How does a binder hold on to a helical surface where greasy side chains lie right beside charged ones? Covering the hydrocarbon is generally rewarding, but a neighbouring charge that loses its water needs a partner in return. That is the problem posed by this site on the flagellar protein FliT.

Here is the target: MSRLSTLIAEARSGLSIQERIPDERWVAIASQCEAAEIAEIERRIMCLRAELEMVEEWDGDTIDDINIAISHFSQLLNIATRGP

And here is our starting binder, a nanobody: QVQLQESGGGLVQAGDSLRLSCAASGRTSSIYTMGWFRQAPGKEREFVAGIRWSSGKTHYADFVKGRFTISRDNVKNTVYLQMNSLKPEDTAVYYCAASLLSFVPRSPELIDYWGQGTQVTVSS

Co-folded model of the target and the binder:
Amino acid sequence: MSRLSTLIAEARSGLSIQERIPDERWVAIASQCEAAEIAEIERRIMCLRAELEMVEEWDGDTIDDINIAISHFSQLLNIATRGP
Amino acid sequence: QVQLQESGGGLVQAGDSLRLSCAASGRTSSIYTMGWFRQAPGKEREFVAGIRWSSGKTHYADFVKGRFTISRDNVKNTVYLQMNSLKPEDTAVYYCAASLLSFVPRSPELIDYWGQGTQVTVSS
């Protein structure tokens, strides 16, 4: 299990299975990302885009979930690479 | 943390059935999806089946079509893989996988937790 996965799991603390991670917790994750986490975020975005191409057009829920994940990882990447 | 423990693997003959189980323990409220990957000798780990925990929606790899069924037990935090009509090419180590994402990932890179694996061997 990667350090990025650990940070995300910690950010879910106290949330139910159906609750999404709040924006401020995503920002906190980004502030803790180092080079290894940034590289992992980039790989995850690439994998998510590849998976999006494989999802059937009628499966709108899966398409939406993948796009939300891409959005969150893209936000993480942007914050983590911009510096303070 | 989350721990995943597989069970149910073994040696069977072609045409037999086998049921794999994976129990999740620890901080399981952080898991959105669970599923199964497999790895045959000399090959890369590949997606077999997955289930979105909240809805129970299932997805399968093309090679599975109709032979395997994934299911869940919400009370036990356990997923099952019922494998029917097993073939020698199904021989592999089967890994339980869990993800913090809200969809069923097909890429190993998107998996957050792995089990240790359970060997399934299908002789002809």
């Amino acid at each position: 299990m990667s350090r990025l996965s650990t940070l995300i799991a910690e950010a879910r603390s106290g949330l139910s299975i159906q609750e999404r991670i709040p924006d401020e917790r995503w920002v906190a994750i980004a502030s803790q990302c180092e080079a290894a986490e940034i590289a992992e975020i980039e790989r995850r975005i690439m994998c998510l885009r590849a998976e999006l191409e494989m999802v059937e057009e009628w499966d709108g829920d899966t398409i939406d979930d993948i796009n939300i994940a891409i959005s969150h990882f893209s936000q993480l990447l942007n914050i983590a690479t911009r510096g303070p | 943390q989350v721990q995943l423990q597989e069970s149910g693997g073994g040696l069977v003959q072609a045409g037999d059935s086998l049921r794999l189980s994976c129990a999740a323990s620890g901080r399981t409220s952080s898991i959105y999806t669970m599923g199964w990957f497999r790895q045959a000798p000399g090959k890369e780990r590949e997606f077999v089946a997955g289930i979105r925990w909240s809805s129970g929606k299932t997805h399968y790899a093309d090679f599975v079509k109709g032979r395997f069924t994934i299911s869940r037990d919400n009370v036990k935090n356990t997923v099952y893989l019922q494998m029917n009509s097993l073939k020698p090419e199904d021989t592999a180590v089967y890994y339980c996988a869990a993800s913090l994402l809200s969809f069923v990932p097909r890429s190993p890179e998107l998996i957050d937790y792995w089990g240790q694996g359970t060997q399934v061997t299908v002789s002809s």

Residues are numbered sequentially along each chain, with no antibody numbering scheme. Every structure and outcome I describe is a computed prediction, untested at the bench.

At the outset, the binder's CDR3 lies across the target's helices, CDR1 sits by target R12 and I17, and CDR2 reaches I17 and the acidic D59 and D65. Each round mutates the working design, meaning the best sequence so far, and is compared with it.

We begin in CDR3 with F103L. The binder bearing it is predicted to stick to the target far worse than the starting design. The phenylalanine rests against target L48, E51 and I66, whereas leucine lies against D65 and I68. Contacts shift in CDR2 as well, with binder K57 trading target D59 for D61. I infer that leucine cannot stand in for the flat ring, and the interface resettles.

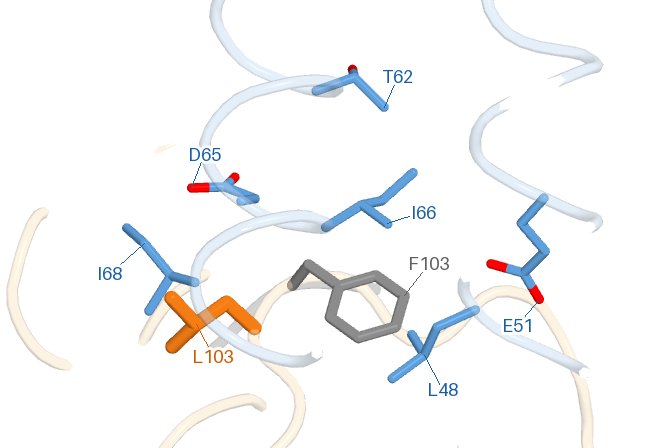
F103L beside target L48, E51, T62, D65, I66 and I68, with the old side chain in gray, the new one in orange and target residues in blue. Dashes in these pictures mark polar contacts in a single prediction; the discussion ignores those that don't recur across predictions.

Next is F103K, which greatly lowers predicted affinity from the same baseline. A lysine might seem a natural partner for the target's E51 or D65, but the model finds no reliable placement, so we have no new contacts to read. Plausibly a flexible, charged chain is a poor cover for L48 and I66.

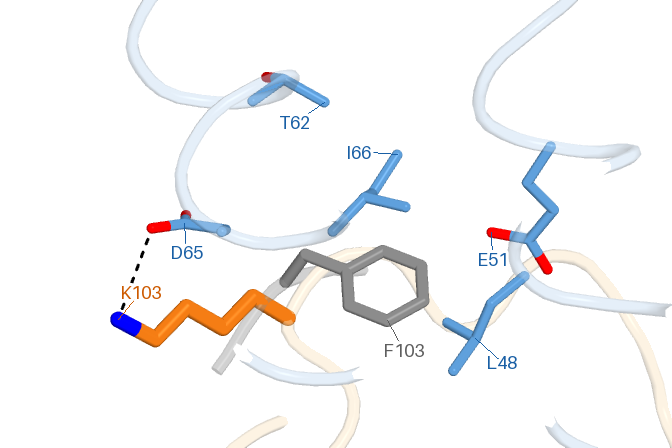
F103K with target L48, E51, T62, D65 and I66.

Further along CDR3 comes D112S, and computed affinity turns out lower. The aspartate hydrogen-bonds to target S5 and forms a salt bridge with R44. Serine, shorter and neutral, only grazes M1 and S5. Losing those polar links is the likely cost.

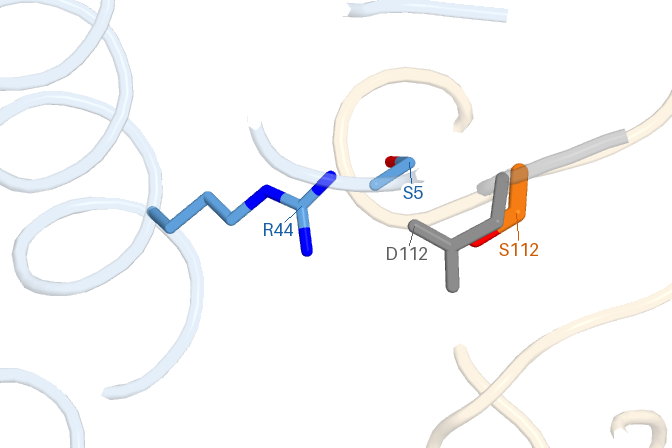
D112S with target S5 and R44.

For the L110I variant, also in CDR3, predicted affinity declines. Leucine nestles among target R44, C47, L48 and E51, while isoleucine keeps only R44 and C47. New contacts elsewhere, including binder H59 with target T62, do not make up for it. The two side chains are isomers, so this looks like a matter of shape: isoleucine branches closer to the backbone.

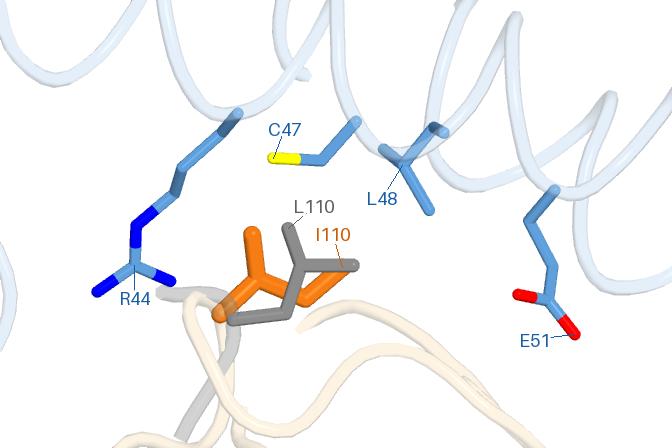
L110I with target R44, C47, L48 and E51.

Now to CDR1, where Y32L seems, in the model, to enhance affinity. Tyrosine touches target R12 and I17 and hydrogen-bonds to R12. Leucine gives up the bond but stays against both, while binder S54 gains contact with I17 and binder R106 with E51. Perhaps a compact hydrophobic group lets the neighbouring loops settle closer. Y32L enters the working design.

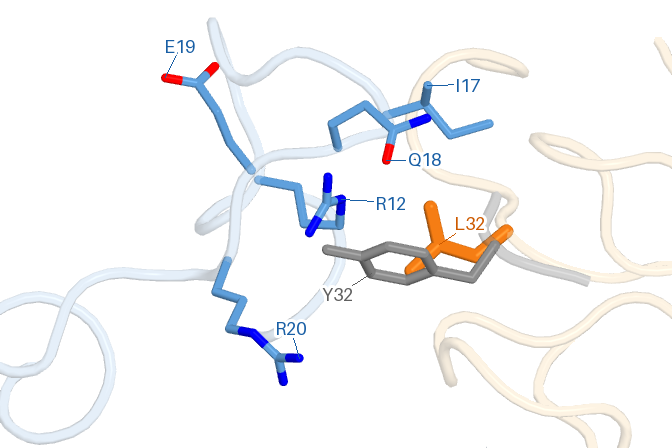
Y32L with target R12, I17, Q18, E19 and R20.

The sequence containing L110T is expected to bind much more loosely than this new working design. Where leucine covered the target patch around C47 and L48, threonine merely brushes R44 and E51. Other CDR3 contacts rearrange, with binder S107 leaving C47. A short, polar side chain apparently leaves the patch unfilled.

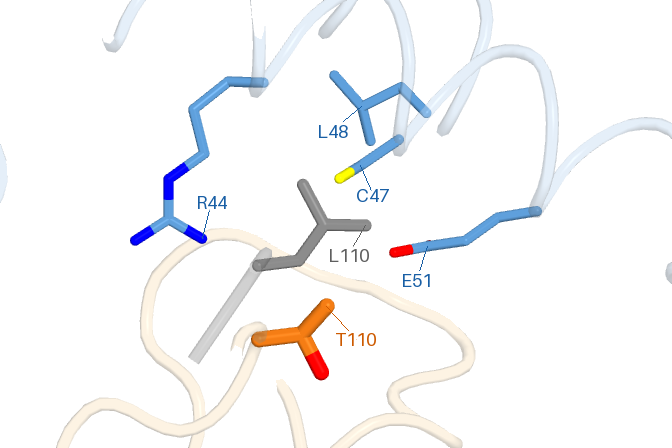
L110T with target R44, C47, L48 and E51.

The binder bearing F103H is predicted to stick better than the working design. By now the phenylalanine lies against target L48, T62, D65 and I66. Histidine keeps only I66 of these, but adds a hydrogen bond to E51. Nearby, binder L101 gains contact with target F73, and binder S102 loses its hydrogen bond to D65 while still touching it. My reading is that histidine remains a compact, flat ring, unlike leucine or lysine, and also offers the acid a partner. We carry F103H forward.

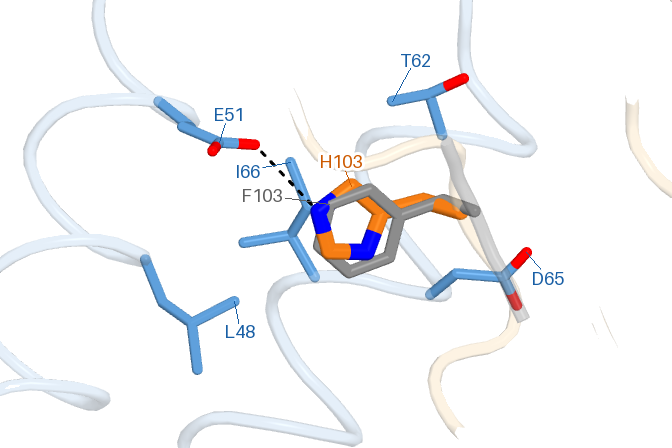
F103H with target L48, E51, T62, D65 and I66.

With that as the baseline, the CDR3 pair L100I/L110A sharply lowers predicted affinity. At binder position 100, isoleucine holds target S5 and I8 but loses A9. At 110, alanine lets go of C47 and L48 and scarcely reaches R44 and E51. The salt bridge from binder E109 to target R43 also goes. Earlier rounds make me suspect the alanine, but we cannot divide the blame.

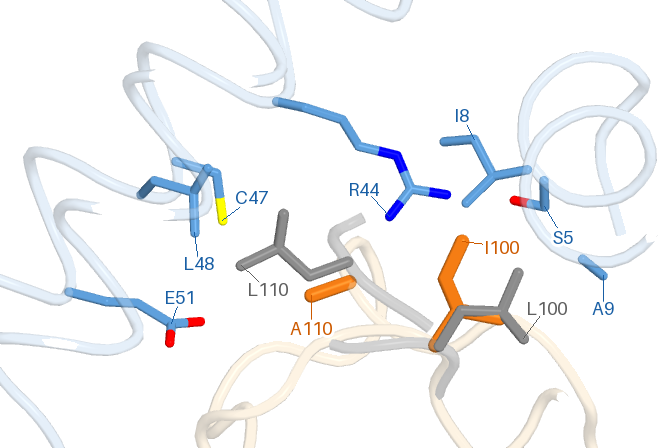
L100I/L110A with target S5, I8, A9, R44, C47, L48 and E51.

Following P105D, again in CDR3, computed affinity turns out far lower. Proline makes only glancing contact with target E51, and aspartate puts a negative charge next to that glutamate. Binder R106 loses some contact with E51, and binder E109 its bridge to R43. Repulsion is the natural explanation, though removing proline may also loosen the loop.

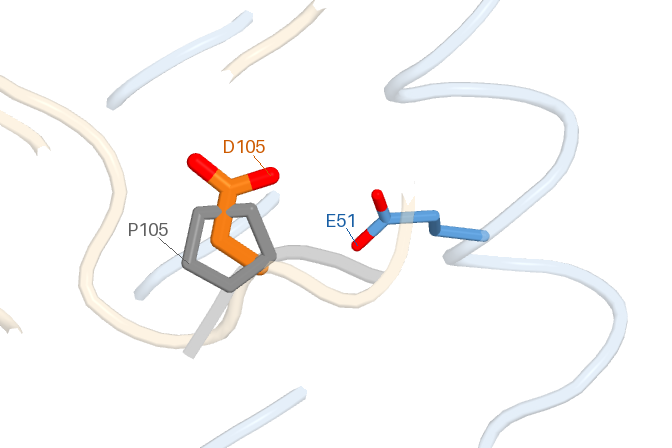
P105D with target E51.

For the L110D variant, predicted affinity declines steeply. Leucine's seat among target R44, C47, L48 and E51 gives way to no dependable arrangement at all. Despite the nearby arginine, a carboxylate here would presumably face hydrophobic surface and the like charge of E51.

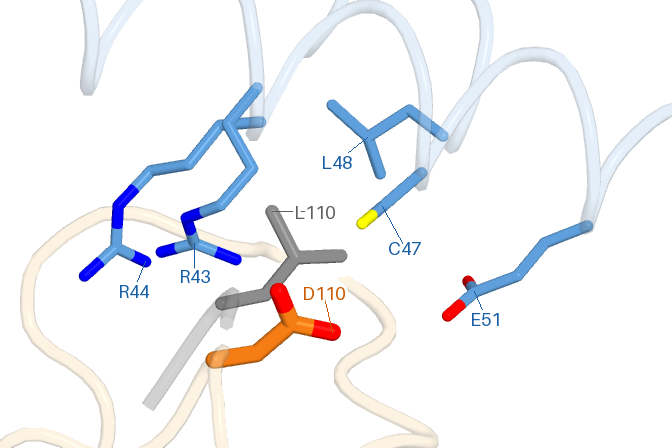
L110D with target R43, R44, C47, L48 and E51.

S102V, in CDR3, seems to leave modelled affinity about intact. Serine and valine both lean on target D65, and although binder R52 loses its hydrogen bond to T62, little net effect follows. The serine hydroxyl appears dispensable at this stage. With nothing gained, we keep serine.

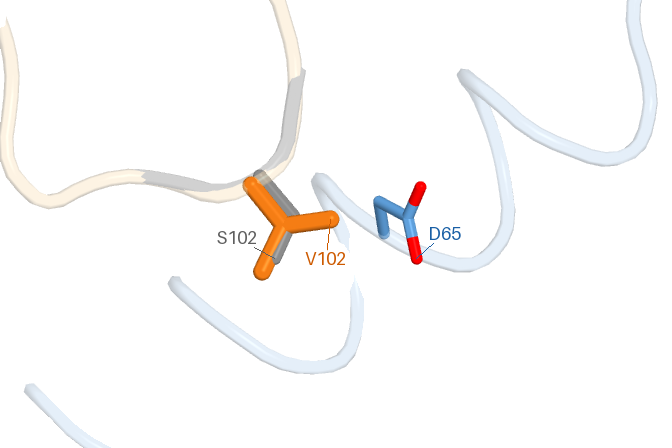
S102V with target D65.

The sequence containing R52G/E109A is expected to bind more loosely. In CDR2, arginine had offered a salt bridge to target D65 and a hydrogen bond to T62, and glycine makes no lasting contact. In CDR3, glutamate had paired with target R43 and touched C47, and alanine only skims R44 and C47. Losing charge pairs probably hurts, but either mutation could dominate.

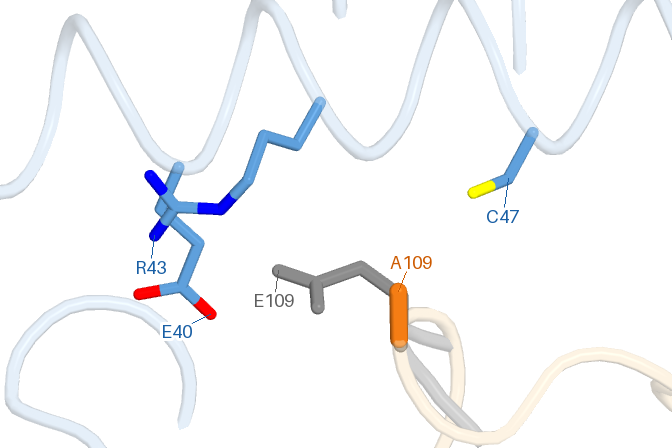
The E109A half of the pair, with target E40, R43 and C47.

The binder bearing L110V is predicted to stick far worse than the working design. Valine keeps target R44 and L48 but misses C47 and E51, and binder R52 loses its bond to T62. So being hydrophobic is not enough. Taken with the other substitutions here, this suggests that the patch needs leucine's reach and its fork at the far end.

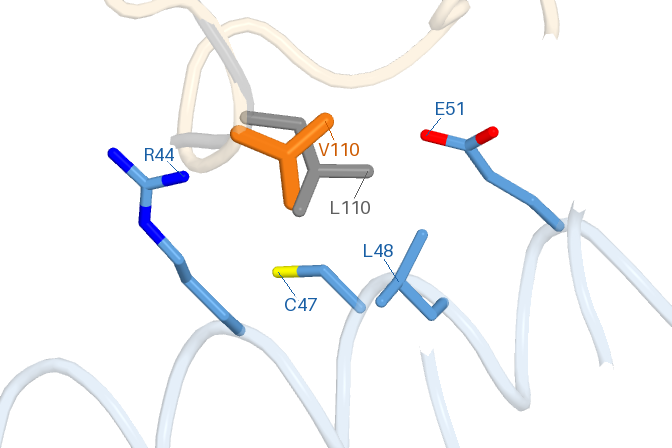
L110V with target R44, C47, L48 and E51.

Against the same baseline, the CDR3 pair S102Y/R106N raises predicted affinity. Serine touched only target D65. Tyrosine keeps that, lies against R20, and hydrogen-bonds to the backbone of I17 and E19 in a target loop. Asparagine at 106 retains the backbone hydrogen bond to target E51 while shedding arginine's other contact with it, and binder S107 gains a further bond to E51. The tyrosine's reach is an attractive explanation, but neither mutation is tried alone. Both join the working design.

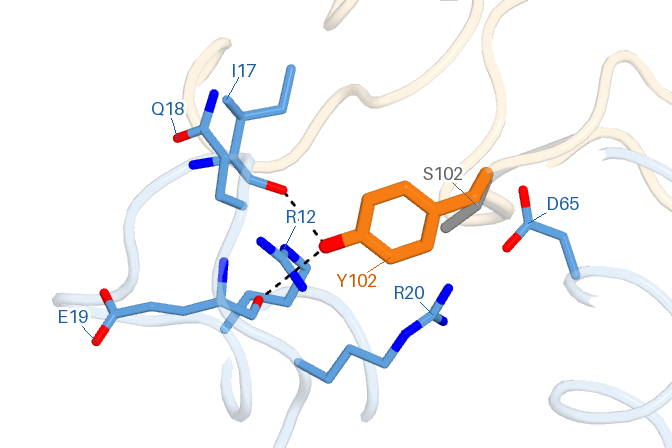
The S102Y half of the pair, with target R12, I17, Q18, E19, R20 and D65.

Following L32Y/Y102Q, computed affinity turns out lower. The restored tyrosine at 32 finds no stable contact, where leucine had target R12 and I17. Glutamine at 102 keeps D65 but loses R20 and the bonds to the loop backbone. Binder W53 also leaves I17, and binder S30 leaves A9. The hold around the target's I17 seems to slacken, though we cannot separate the two causes.

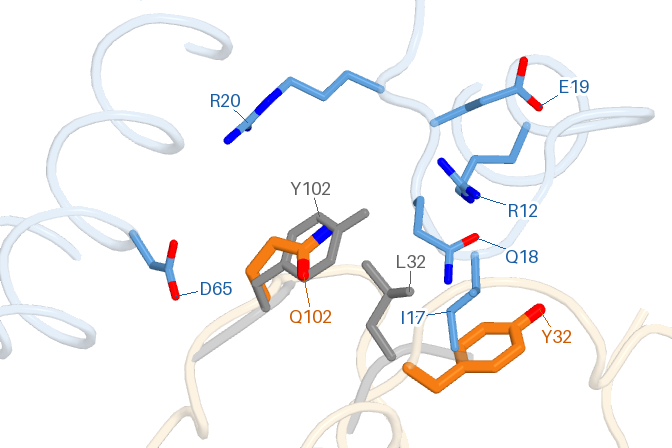
L32Y/Y102Q with target R12, I17, Q18, E19, R20 and D65.

For the H103W variant, predicted affinity declines sharply. Tryptophan preserves histidine's hydrogen bond to target E51 and its contact with I66, and adds L48, T62, D65 and A69. Those contacts alone do not explain the result. But binder Y102 loses its bond to the I17 backbone, and binder S107 leaves C47, so the bulky ring may be displacing its neighbours. Touching more of the target need not mean fitting better.

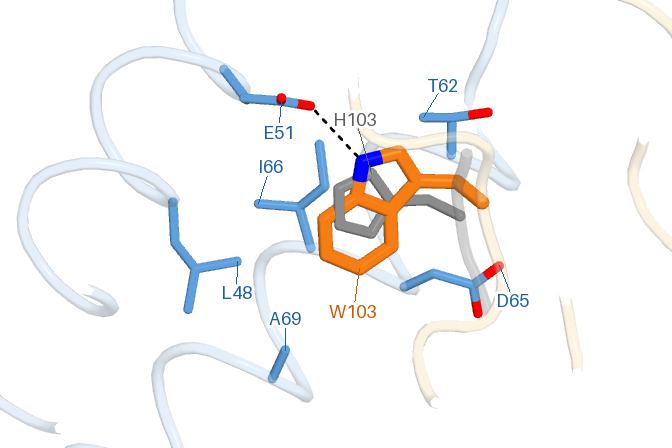
H103W with target L48, E51, T62, D65, I66 and A69.

The best design overall is therefore Y32L/S102Y/F103H/R106N, predicted to bind far better than the start, with a confidently modelled interface.

Its sequence is: QVQLQESGGGLVQAGDSLRLSCAASGRTSSILTMGWFRQAPGKEREFVAGIRWSSGKTHYADFVKGRFTISRDNVKNTVYLQMNSLKPEDTAVYYCAASLLYHVPNSPELIDYWGQGTQVTVSS

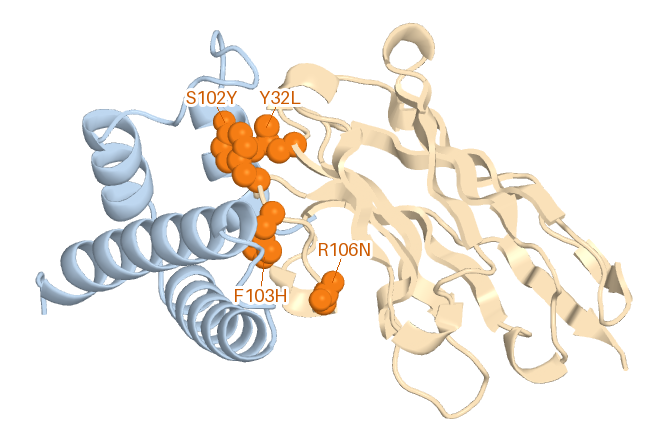
The final complex, with the target in pale blue, the binder in pale orange and the side chains that differ from the start as orange spheres.

So what does this target want? The predictions favor an interface carried largely by CDR3. At binder position 110 they favor leucine, covering target C47 and L48, over every shorter, differently branched or polar alternative tried. At 103 they favor a modest flat ring, best of all histidine, which touches target I66 and bonds to E51. Around the target's I17 loop they favor leucine at binder position 32, and a tyrosine at 102 that reaches the loop backbone, supported here in company with asparagine at 106.

They also favor keeping the charge pairs: binder D112 with target R44 and, on joint evidence only, binder R52 with D65 and binder E109 with R43. What they disfavor is an acid beside the target's E51, a binder position 110 that falls short of its patch, and leucine, lysine or the oversized tryptophan at 103.